# Side-chain choices for a nanobody against a bacterial ATPase

The target is a Betaproteobacteria protein annotated as an ATPase with chaperone activity, possibly just one domain of it. The site is mostly helical and mixes hydrophobic side chains with polar and charged ones.

Target sequence: MSHDEDLHRDSQVMVPPSFVALYLRPGSSKPTDTRAHIAQRHELCEDMAQMLSEQAATQRAVLSVTEHDVLLRVGRGLLASINVFSPAEARWVLRRLAELLDWPPLPDEALAEEGGAPPA

Starting nanobody: QVQLVETGGGLVQTGGSLRLSCKASGRTSGVLAMGWFRQAPGKERDFVAKILRRSGYKTYADSVKGRFTISRDNASNMVYLLMNNLKPEDTAVYYCAAKSFSLFDYGDLDEQYYWGQGTQVTVSS

Structure prediction before any mutation:
Amino acid sequence: MSHDEDLHRDSQVMVPPSFVALYLRPGSSKPTDTRAHIAQRHELCEDMAQMLSEQAATQRAVLSVTEHDVLLRVGRGLLASINVFSPAEARWVLRRLAELLDWPPLPDEALAEEGGAPPA
Amino acid sequence: QVQLVETGGGLVQTGGSLRLSCKASGRTSGVLAMGWFRQAPGKERDFVAKILRRSGYKTYADSVKGRFTISRDNASNMVYLLMNNLKPEDTAVYYCAAKSFSLFDYGDLDEQYYWGQGTQVTVSS
């Protein structure tokens, strides 16, 4: 085992560019936080998306509602969880959820009136 | 709706080892993460370690990195904390904790924290 194993997480858990982008200021390629912290946040957001994908499919079937309706309701809940996720993280989780379910994603403006702006 | 029961605490000398166990029961399908906190007398509960249920991603407090190992057995709903090279400052009541999320009716997201009763760990000089 080598002492640089933290740097060798790329084959099992890579932070996707879409998540890294949440930690970049406009016009900058330098993240606003450490690689370790960004990786921790990504793992949490990915696990949330995975958990929600199990529940969202069940909820759609039980309530006989559209994929869009489920995503809208889940998105509102994620944005309301301000102590757990930043707004940008919540939107990322929602997009990842749609991807996991192979559902059309919500357009960003669908939640603008409900959840407010992403964090700076 | 999630019950947590810790076992494995006790008295140990400095440099010794203990393994804590936590069994989760009830409605565990919405559990996102499980972990351990500790509370020394007169202090607030401090984070020790957590493990994400699906990915298995582990996070440790700086004070325990390299000495403590968190692990899980999802089939049995168990989480473990192996504590090596124990020090007097590790003396505390150790609590198992679970953070759960579920989509309530109509997609409302509900966040809940659950705590065990705690198990005493005492590290003598």
């Amino acid at each position: 085992m080598s002492h640089d194993e933290d740097l060798h997480r790329d084959s099992q858990v890579m932070v996707p560019p879409s998540f890294v982008a949440l930690y970049l200021r406009p016009g900058s390629s330098k993240p606003t936080d450490t690689r370790a912290h960004i990786a921790q946040r990504h793992e949490l957001c990915e696990d949330m998306a995975q958990m929600l994908s199990e529940q969202a499919a069940t909820q759609r079937a039980v309530l006989s509602v559209t994929e869009h309706d489920v995503l809208l309701r889940v998105g509102r809940g994620l944005l309301a969880s301000i102590n757990v996720f930043s707004p940008a993280e919540a939107r990322w989780v929602l997009r990842r959820l749609a991807e996991l379910l192979d559902w059309p994603p919500l357009p960003d403006e669908a939640l603008a009136e409900e959840g407010g702006a992403p964090p700076a | 709706q999630v019950q947590l029961v810790e076992t494995g605490g006790g008295l140990v000398q400095t440099g010794g080892s203990l393994r804590l166990s936590c069994k989760a029961s009830g409605r565990t399908s919405g559990v996102l993460a499980m972990g351990w906190f500790r509370q020394a007398p007169g202090k607030e509960r401090d984070f020790v370690a957590k493990i994400l249920r699906r990915s298995g991603y582990k996070t440790y407090a700086d004070s325990v990195k390299g000495r403590f190992t968190i692990s899980r057995d999802n089939a049995s709903n168990m989480v473990y904390l192996l504590m090596n090279n124990l020090k007097p400052e590790d003396t505390a009541v150790y609590y198992c904790a679970a953070k759960s999320f579920s989509l309530f009716d109509y997609g409302d997201l509900d966040e809940q924290y659950y705590w065990g009763q705690g198990t005493q760990v005492t590290v003598s000089s």

Every structure and binding effect described here is computed, and none is measured. Residues are numbered sequentially along each chain, not by an antibody scheme. Each step makes substitutions in the working design, the best binder so far.

## Step 1

What do F101M and G107L do together in the binder's CDR3 loop?

The pair underperforms in silico. Binder F101 rests against target M48, M51 and V84, whereas methionine keeps only M48. The new L107 reaches target Q59, L63, V70 and R73, and the binder shifts position. Either substitution could be responsible.

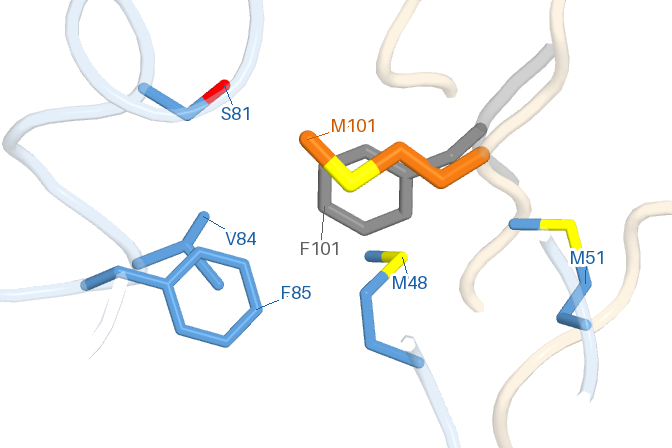
F101M is shown with the old side chain gray, the new one orange, and target residues, including M48, M51 and V84, blue. Each close-up shows one of several predicted models, with close polar atoms joined by dashes; a bond that most other predictions lack is treated as absent in the text.

## Step 2

How do L103P and F104W fare in CDR3?

They come out behind in the prediction. Binder L103 lies against target L52, Q55 and V74, with a backbone hydrogen bond to Q55, while F104 only grazes target Q59. Proline may distort the loop, but the variant cannot be placed reliably.

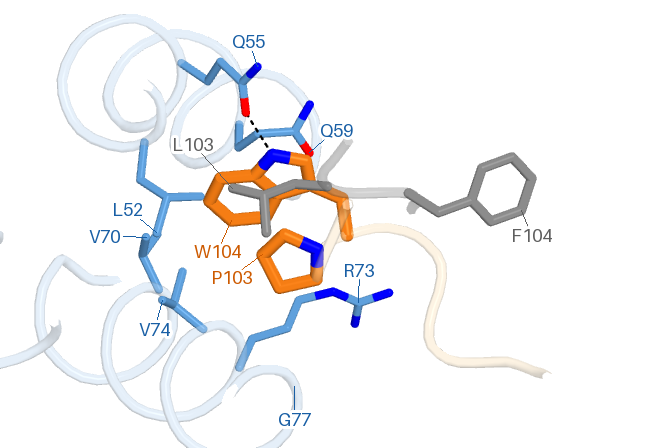
L103P and F104W appear with target L52, Q55, Q59 and V74.

## Step 3

What follows from S102L with L103I in CDR3?

The modelled interaction gets stronger, and both substitutions enter the working design. Isoleucine keeps leucine's contacts and adds target A56 and Q59, while position 102 still only brushes target Q55. Binder D108 also gains a salt bridge to target R73. Isoleucine's branching may fit better, though its contribution is not isolated.

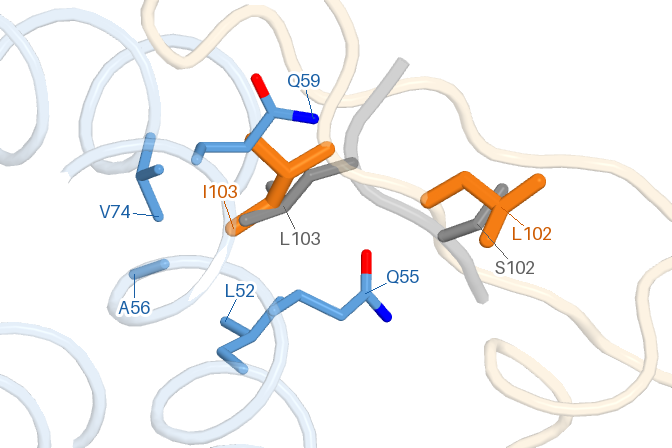
S102L and L103I are drawn with target L52, Q55, A56, Q59 and V74.

## Step 4

How does S55N in CDR2 affect the design?

It is computed to be highly unfavorable. Binder S55 hydrogen-bonds to target D47 through both side chain and backbone. The longer asparagine may not suit that geometry, although its pose is too uncertain to tell.

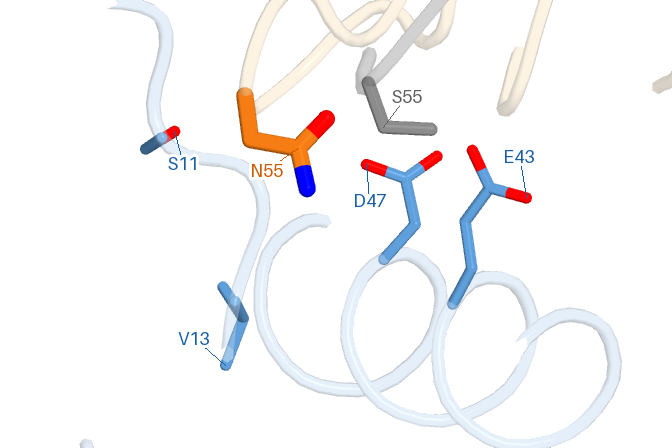
S55N is shown near target E43 and D47.

## Step 5

What happens with L52R in the binder's CDR2?

The design falls far behind in the prediction. Leucine sits against target E43, L44 and D47, while arginine yields no dependable pose. Despite the nearby acids, compact hydrophobic packing seems to matter more here than opposite charge.

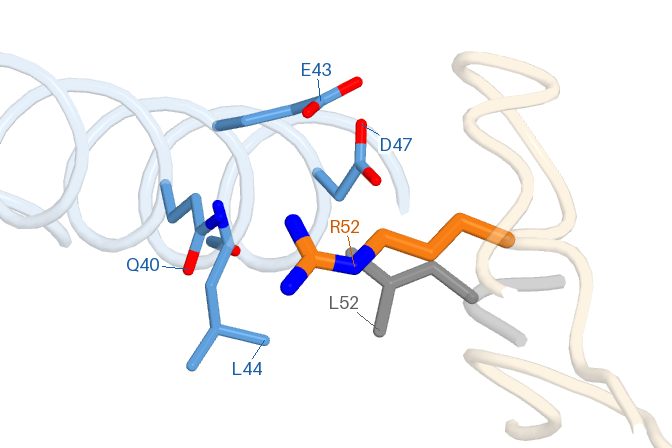
L52R appears with target Q40, E43, L44 and D47.

## Step 6

What does G107I do in CDR3?

The modelled interaction gets much weaker. Glycine forms a backbone-to-backbone hydrogen bond with target V74, which isoleucine trades for contact with target R73 and V74. Binder Y106 and E111 lose contacts too, suggesting that the added bulk displaces the loop.

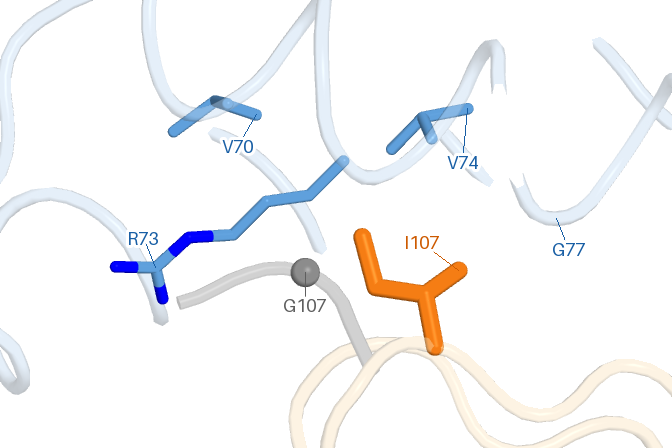
G107I is shown by target R73 and V74, with the old binder laid onto the new pose.

## Step 7

How do G30S in CDR1 and Y106D in CDR3 perform together?

They underperform badly in silico. Position 30 skims target M51 and Q55 either way. Aspartate gives up tyrosine's packing against target V65 and R73, and binder D108 loses its salt bridge. These losses point toward Y106D without proving it responsible.

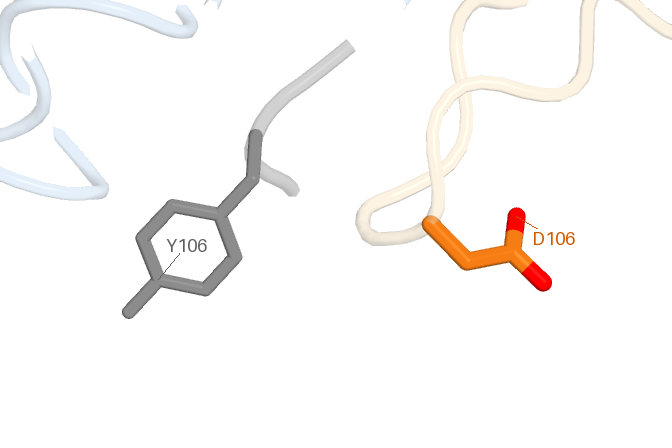
Y106D is shown with the old binder overlaid on the new pose and no target residue close enough to draw.

## Step 8

What is the effect of adding a hydroxyl through F101Y?

This CDR3 substitution is computed to be unfavorable. Tyrosine keeps target M48 and the backbone bond to target Q55, but exchanges target S81 and V84 for M51. The hydroxyl may fit poorly in this largely hydrophobic patch.

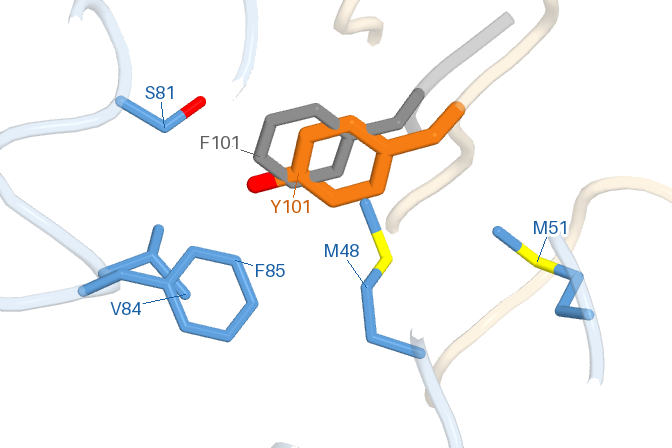
F101Y is drawn with target M48, M51, S81, V84 and F85.

## Step 9

Where does L102N in CDR3 leave the design?

It comes out far behind in the prediction. Leucine's faint contact with target Q55 disappears, as do the backbone bonds from binder F101 and I103 to that glutamine, and binder D108's salt bridge. Asparagine probably acts indirectly, by altering the loop's shape.

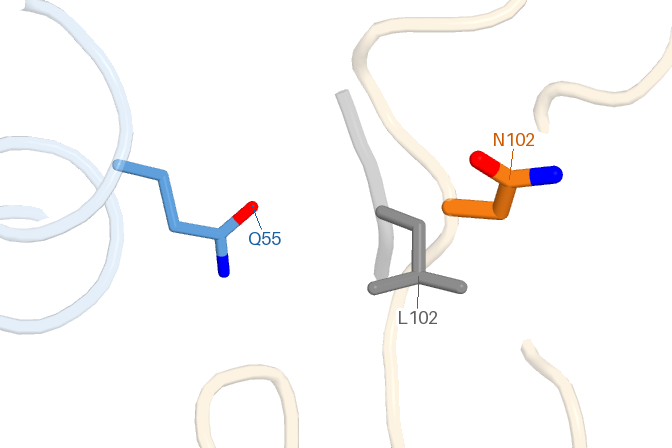
L102N appears beside target Q55.

## Step 10

How does the polar substitution G107N fare?

It underperforms in silico. The backbone bond to target V74 is lost, asparagine scarcely reaches target R73, and binder Y106 loses its packing. Polar and hydrophobic replacements both break this bond, suggesting that it depends on glycine's small size or flexibility.

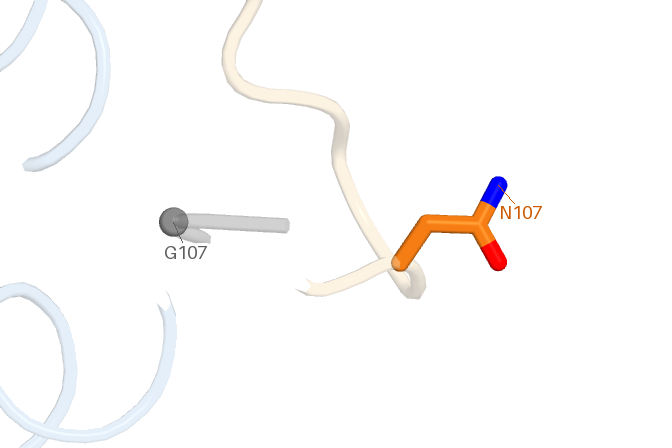
G107N is shown with the old binder superimposed on the new pose and no target residue within drawing range.

## Step 11

What comes of combining Y57H in CDR2 with D108Q in CDR3?

The modelled interaction becomes far weaker. Histidine retains tyrosine's contact with target Q40 but not E43, and neutral glutamine cannot replace aspartate's salt bridge to target R73. The lost charge pair is a plausible cause, though neither substitution is tested alone.

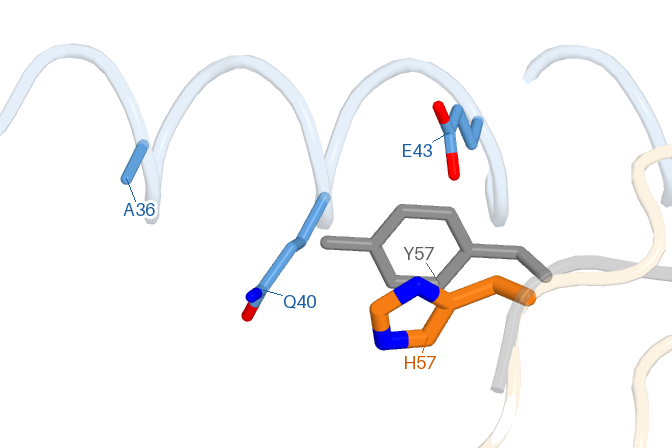
Y57H is drawn with target A36, Q40 and E43.

## Step 12

How does CDR3 respond to I103Y?

The substitution is computed to be strongly unfavorable. Isoleucine nestles among target L52, Q55, A56, Q59 and V74. Tyrosine is probably too large for that space, but no trustworthy pose is available to confirm this.

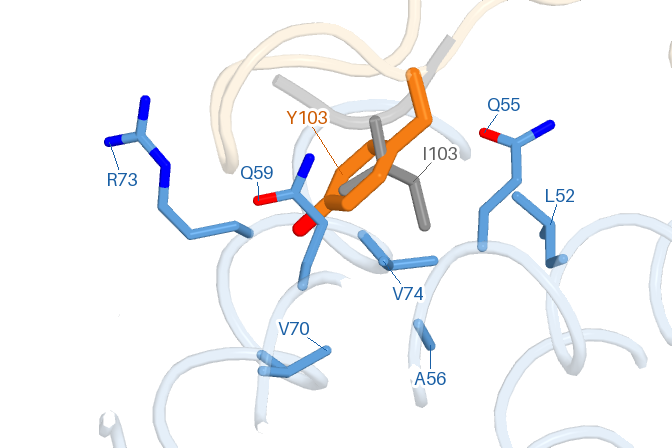
I103Y appears with target L52, Q55, A56, Q59 and V74.

## Step 13

What does F104N change in CDR3?

The variant outperforms the working design in silico and replaces it. Both side chains only graze target Q59, but binder I103 now gains a backbone hydrogen bond to it, while binder Y106 loses packing against target V65 and R73. Asparagine may help by letting the backbone settle differently.

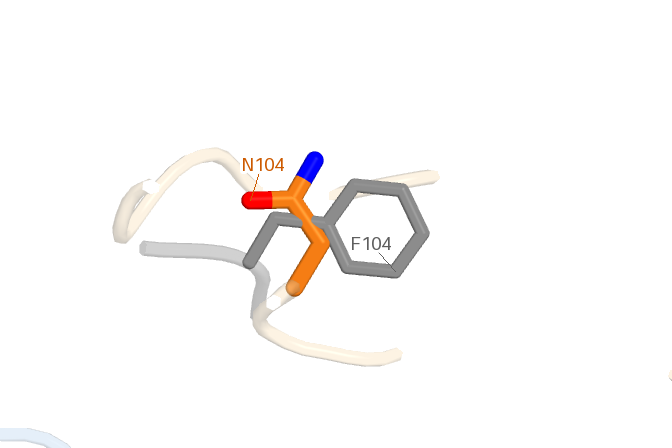
F104N is shown with no target residue near enough to draw.

## Step 14

What results from I103S?

The design underperforms by a wide margin in silico. Serine keeps the backbone bond to target Q55 and touches Q59, but loses the Q59 bond and the packing against target L52, A56 and V74. It appears too small and polar to fill this pocket.

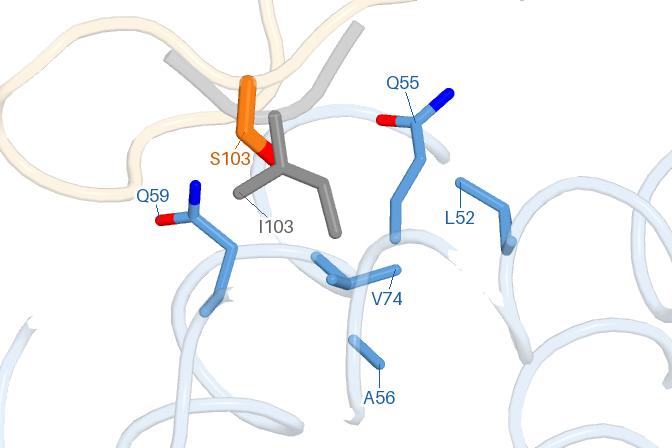
I103S is drawn with target L52, Q55, A56, Q59 and V74.

## Step 15

How do Y57S in CDR2 and L102S in CDR3 fare together?

They come out about level in the prediction and are not kept. Binder S57 gives up target Q40 but hydrogen-bonds to E43, which may compensate. Serine at 102 brushes target Q55 as leucine does, so this position does not seem to require a hydrophobic residue.

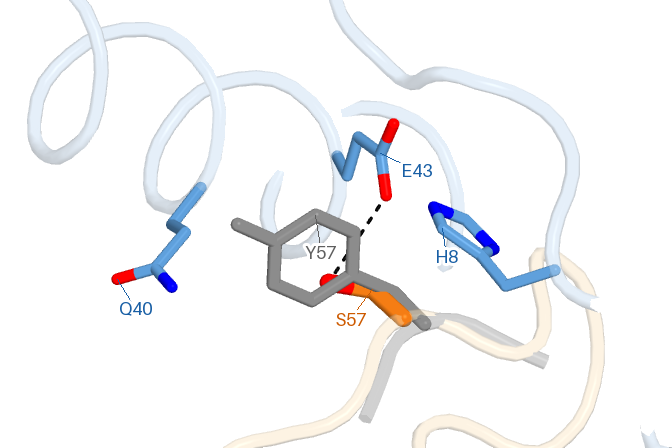
Y57S appears with target H8, Q40 and E43.

## Step 16

What do A33I in CDR1 and Y106S in CDR3 bring?

The modelled interaction is essentially unchanged, so the working design stays. Binder I33 adds contact with target L44, and S106 preserves the backbone bond to target R73. Binder R54 gains a backbone bond to target D47 while I103 loses its bond to target Q59, so the effects may cancel.

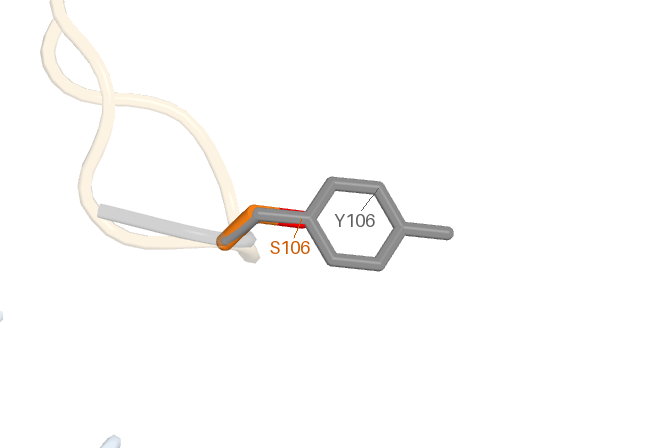
Y106S is shown with no target residue close enough to include.

## Step 17

What does S55N do now that the working design carries F104N?

It is again computed to be highly unfavorable. Asparagine bonds to target E43 in place of D47, and binder L52 loses contact with both acids. The new bond apparently cannot replace serine's paired bonds to target D47.

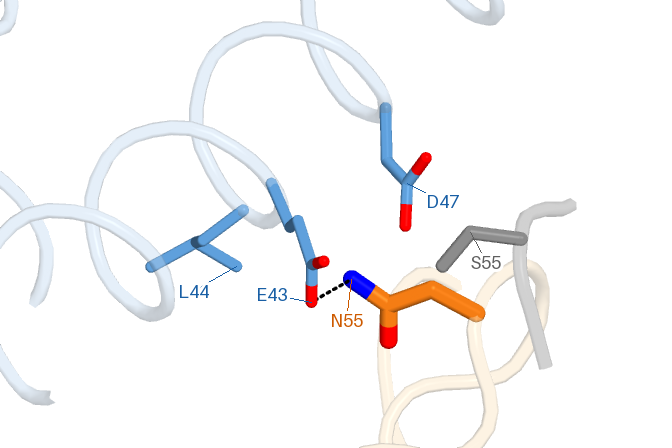
S55N is drawn with target E43, L44 and D47.

## Step 18

How does T59E in CDR2 turn out?

It comes out behind in the prediction. Threonine's marginal contact with target Q40 vanishes, binder L52 and Y57 lose target E43, and binder R54 loses its salt bridge to target E54. Repulsion from this acidic surface is a possible explanation.

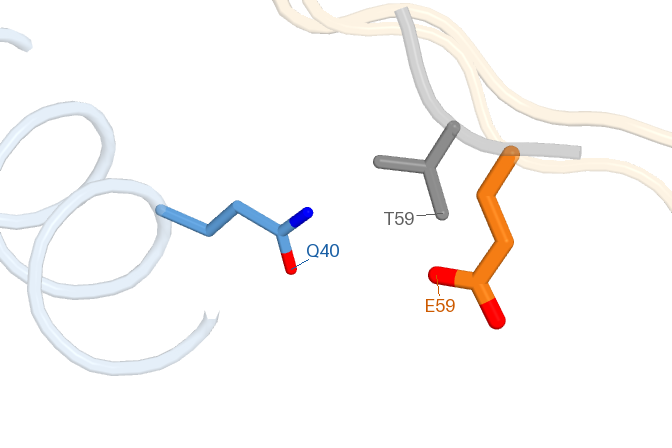
T59E appears with target Q40.

## The resulting design

The best design carries S102L, L103I and F104N, from steps 3 and 13. It comes out far ahead of the start in the prediction, with a confidently modelled interface.

Final nanobody: QVQLVETGGGLVQTGGSLRLSCKASGRTSGVLAMGWFRQAPGKERDFVAKILRRSGYKTYADSVKGRFTISRDNASNMVYLLMNNLKPEDTAVYYCAAKSFLINDYGDLDEQYYWGQGTQVTVSS

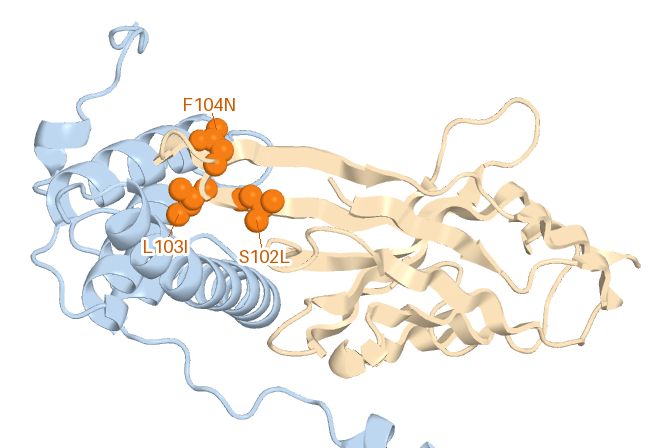
The final complex shows the target in pale blue and the binder in pale orange, with the S102L, L103I and F104N side chains as orange spheres.

## What this target wants from a binder

In CDR3, the predictions favor phenylalanine at 101 against target M48 and V84, and a medium-sized aliphatic side chain, here isoleucine, at 103 among target L52, A56 and V74. Backbone bonds to target Q55 and Q59 accompany this packing. The favored loop also has asparagine at 104, glycine at 107 and aspartate at 108, paired with target R73.

In CDR2, the predictions favor leucine at 52 and serine at 55, both meeting target D47. Binder L32, R54, L109 and E111 also make contacts but are never varied. Positions 57, 102 and 106 each tolerate serine within the pairs tested.

The predictions argue against tyrosine at binder 101, tyrosine or serine at 103, larger residues at 107, asparagine at 55 or 102, arginine at 52 and glutamate at 59.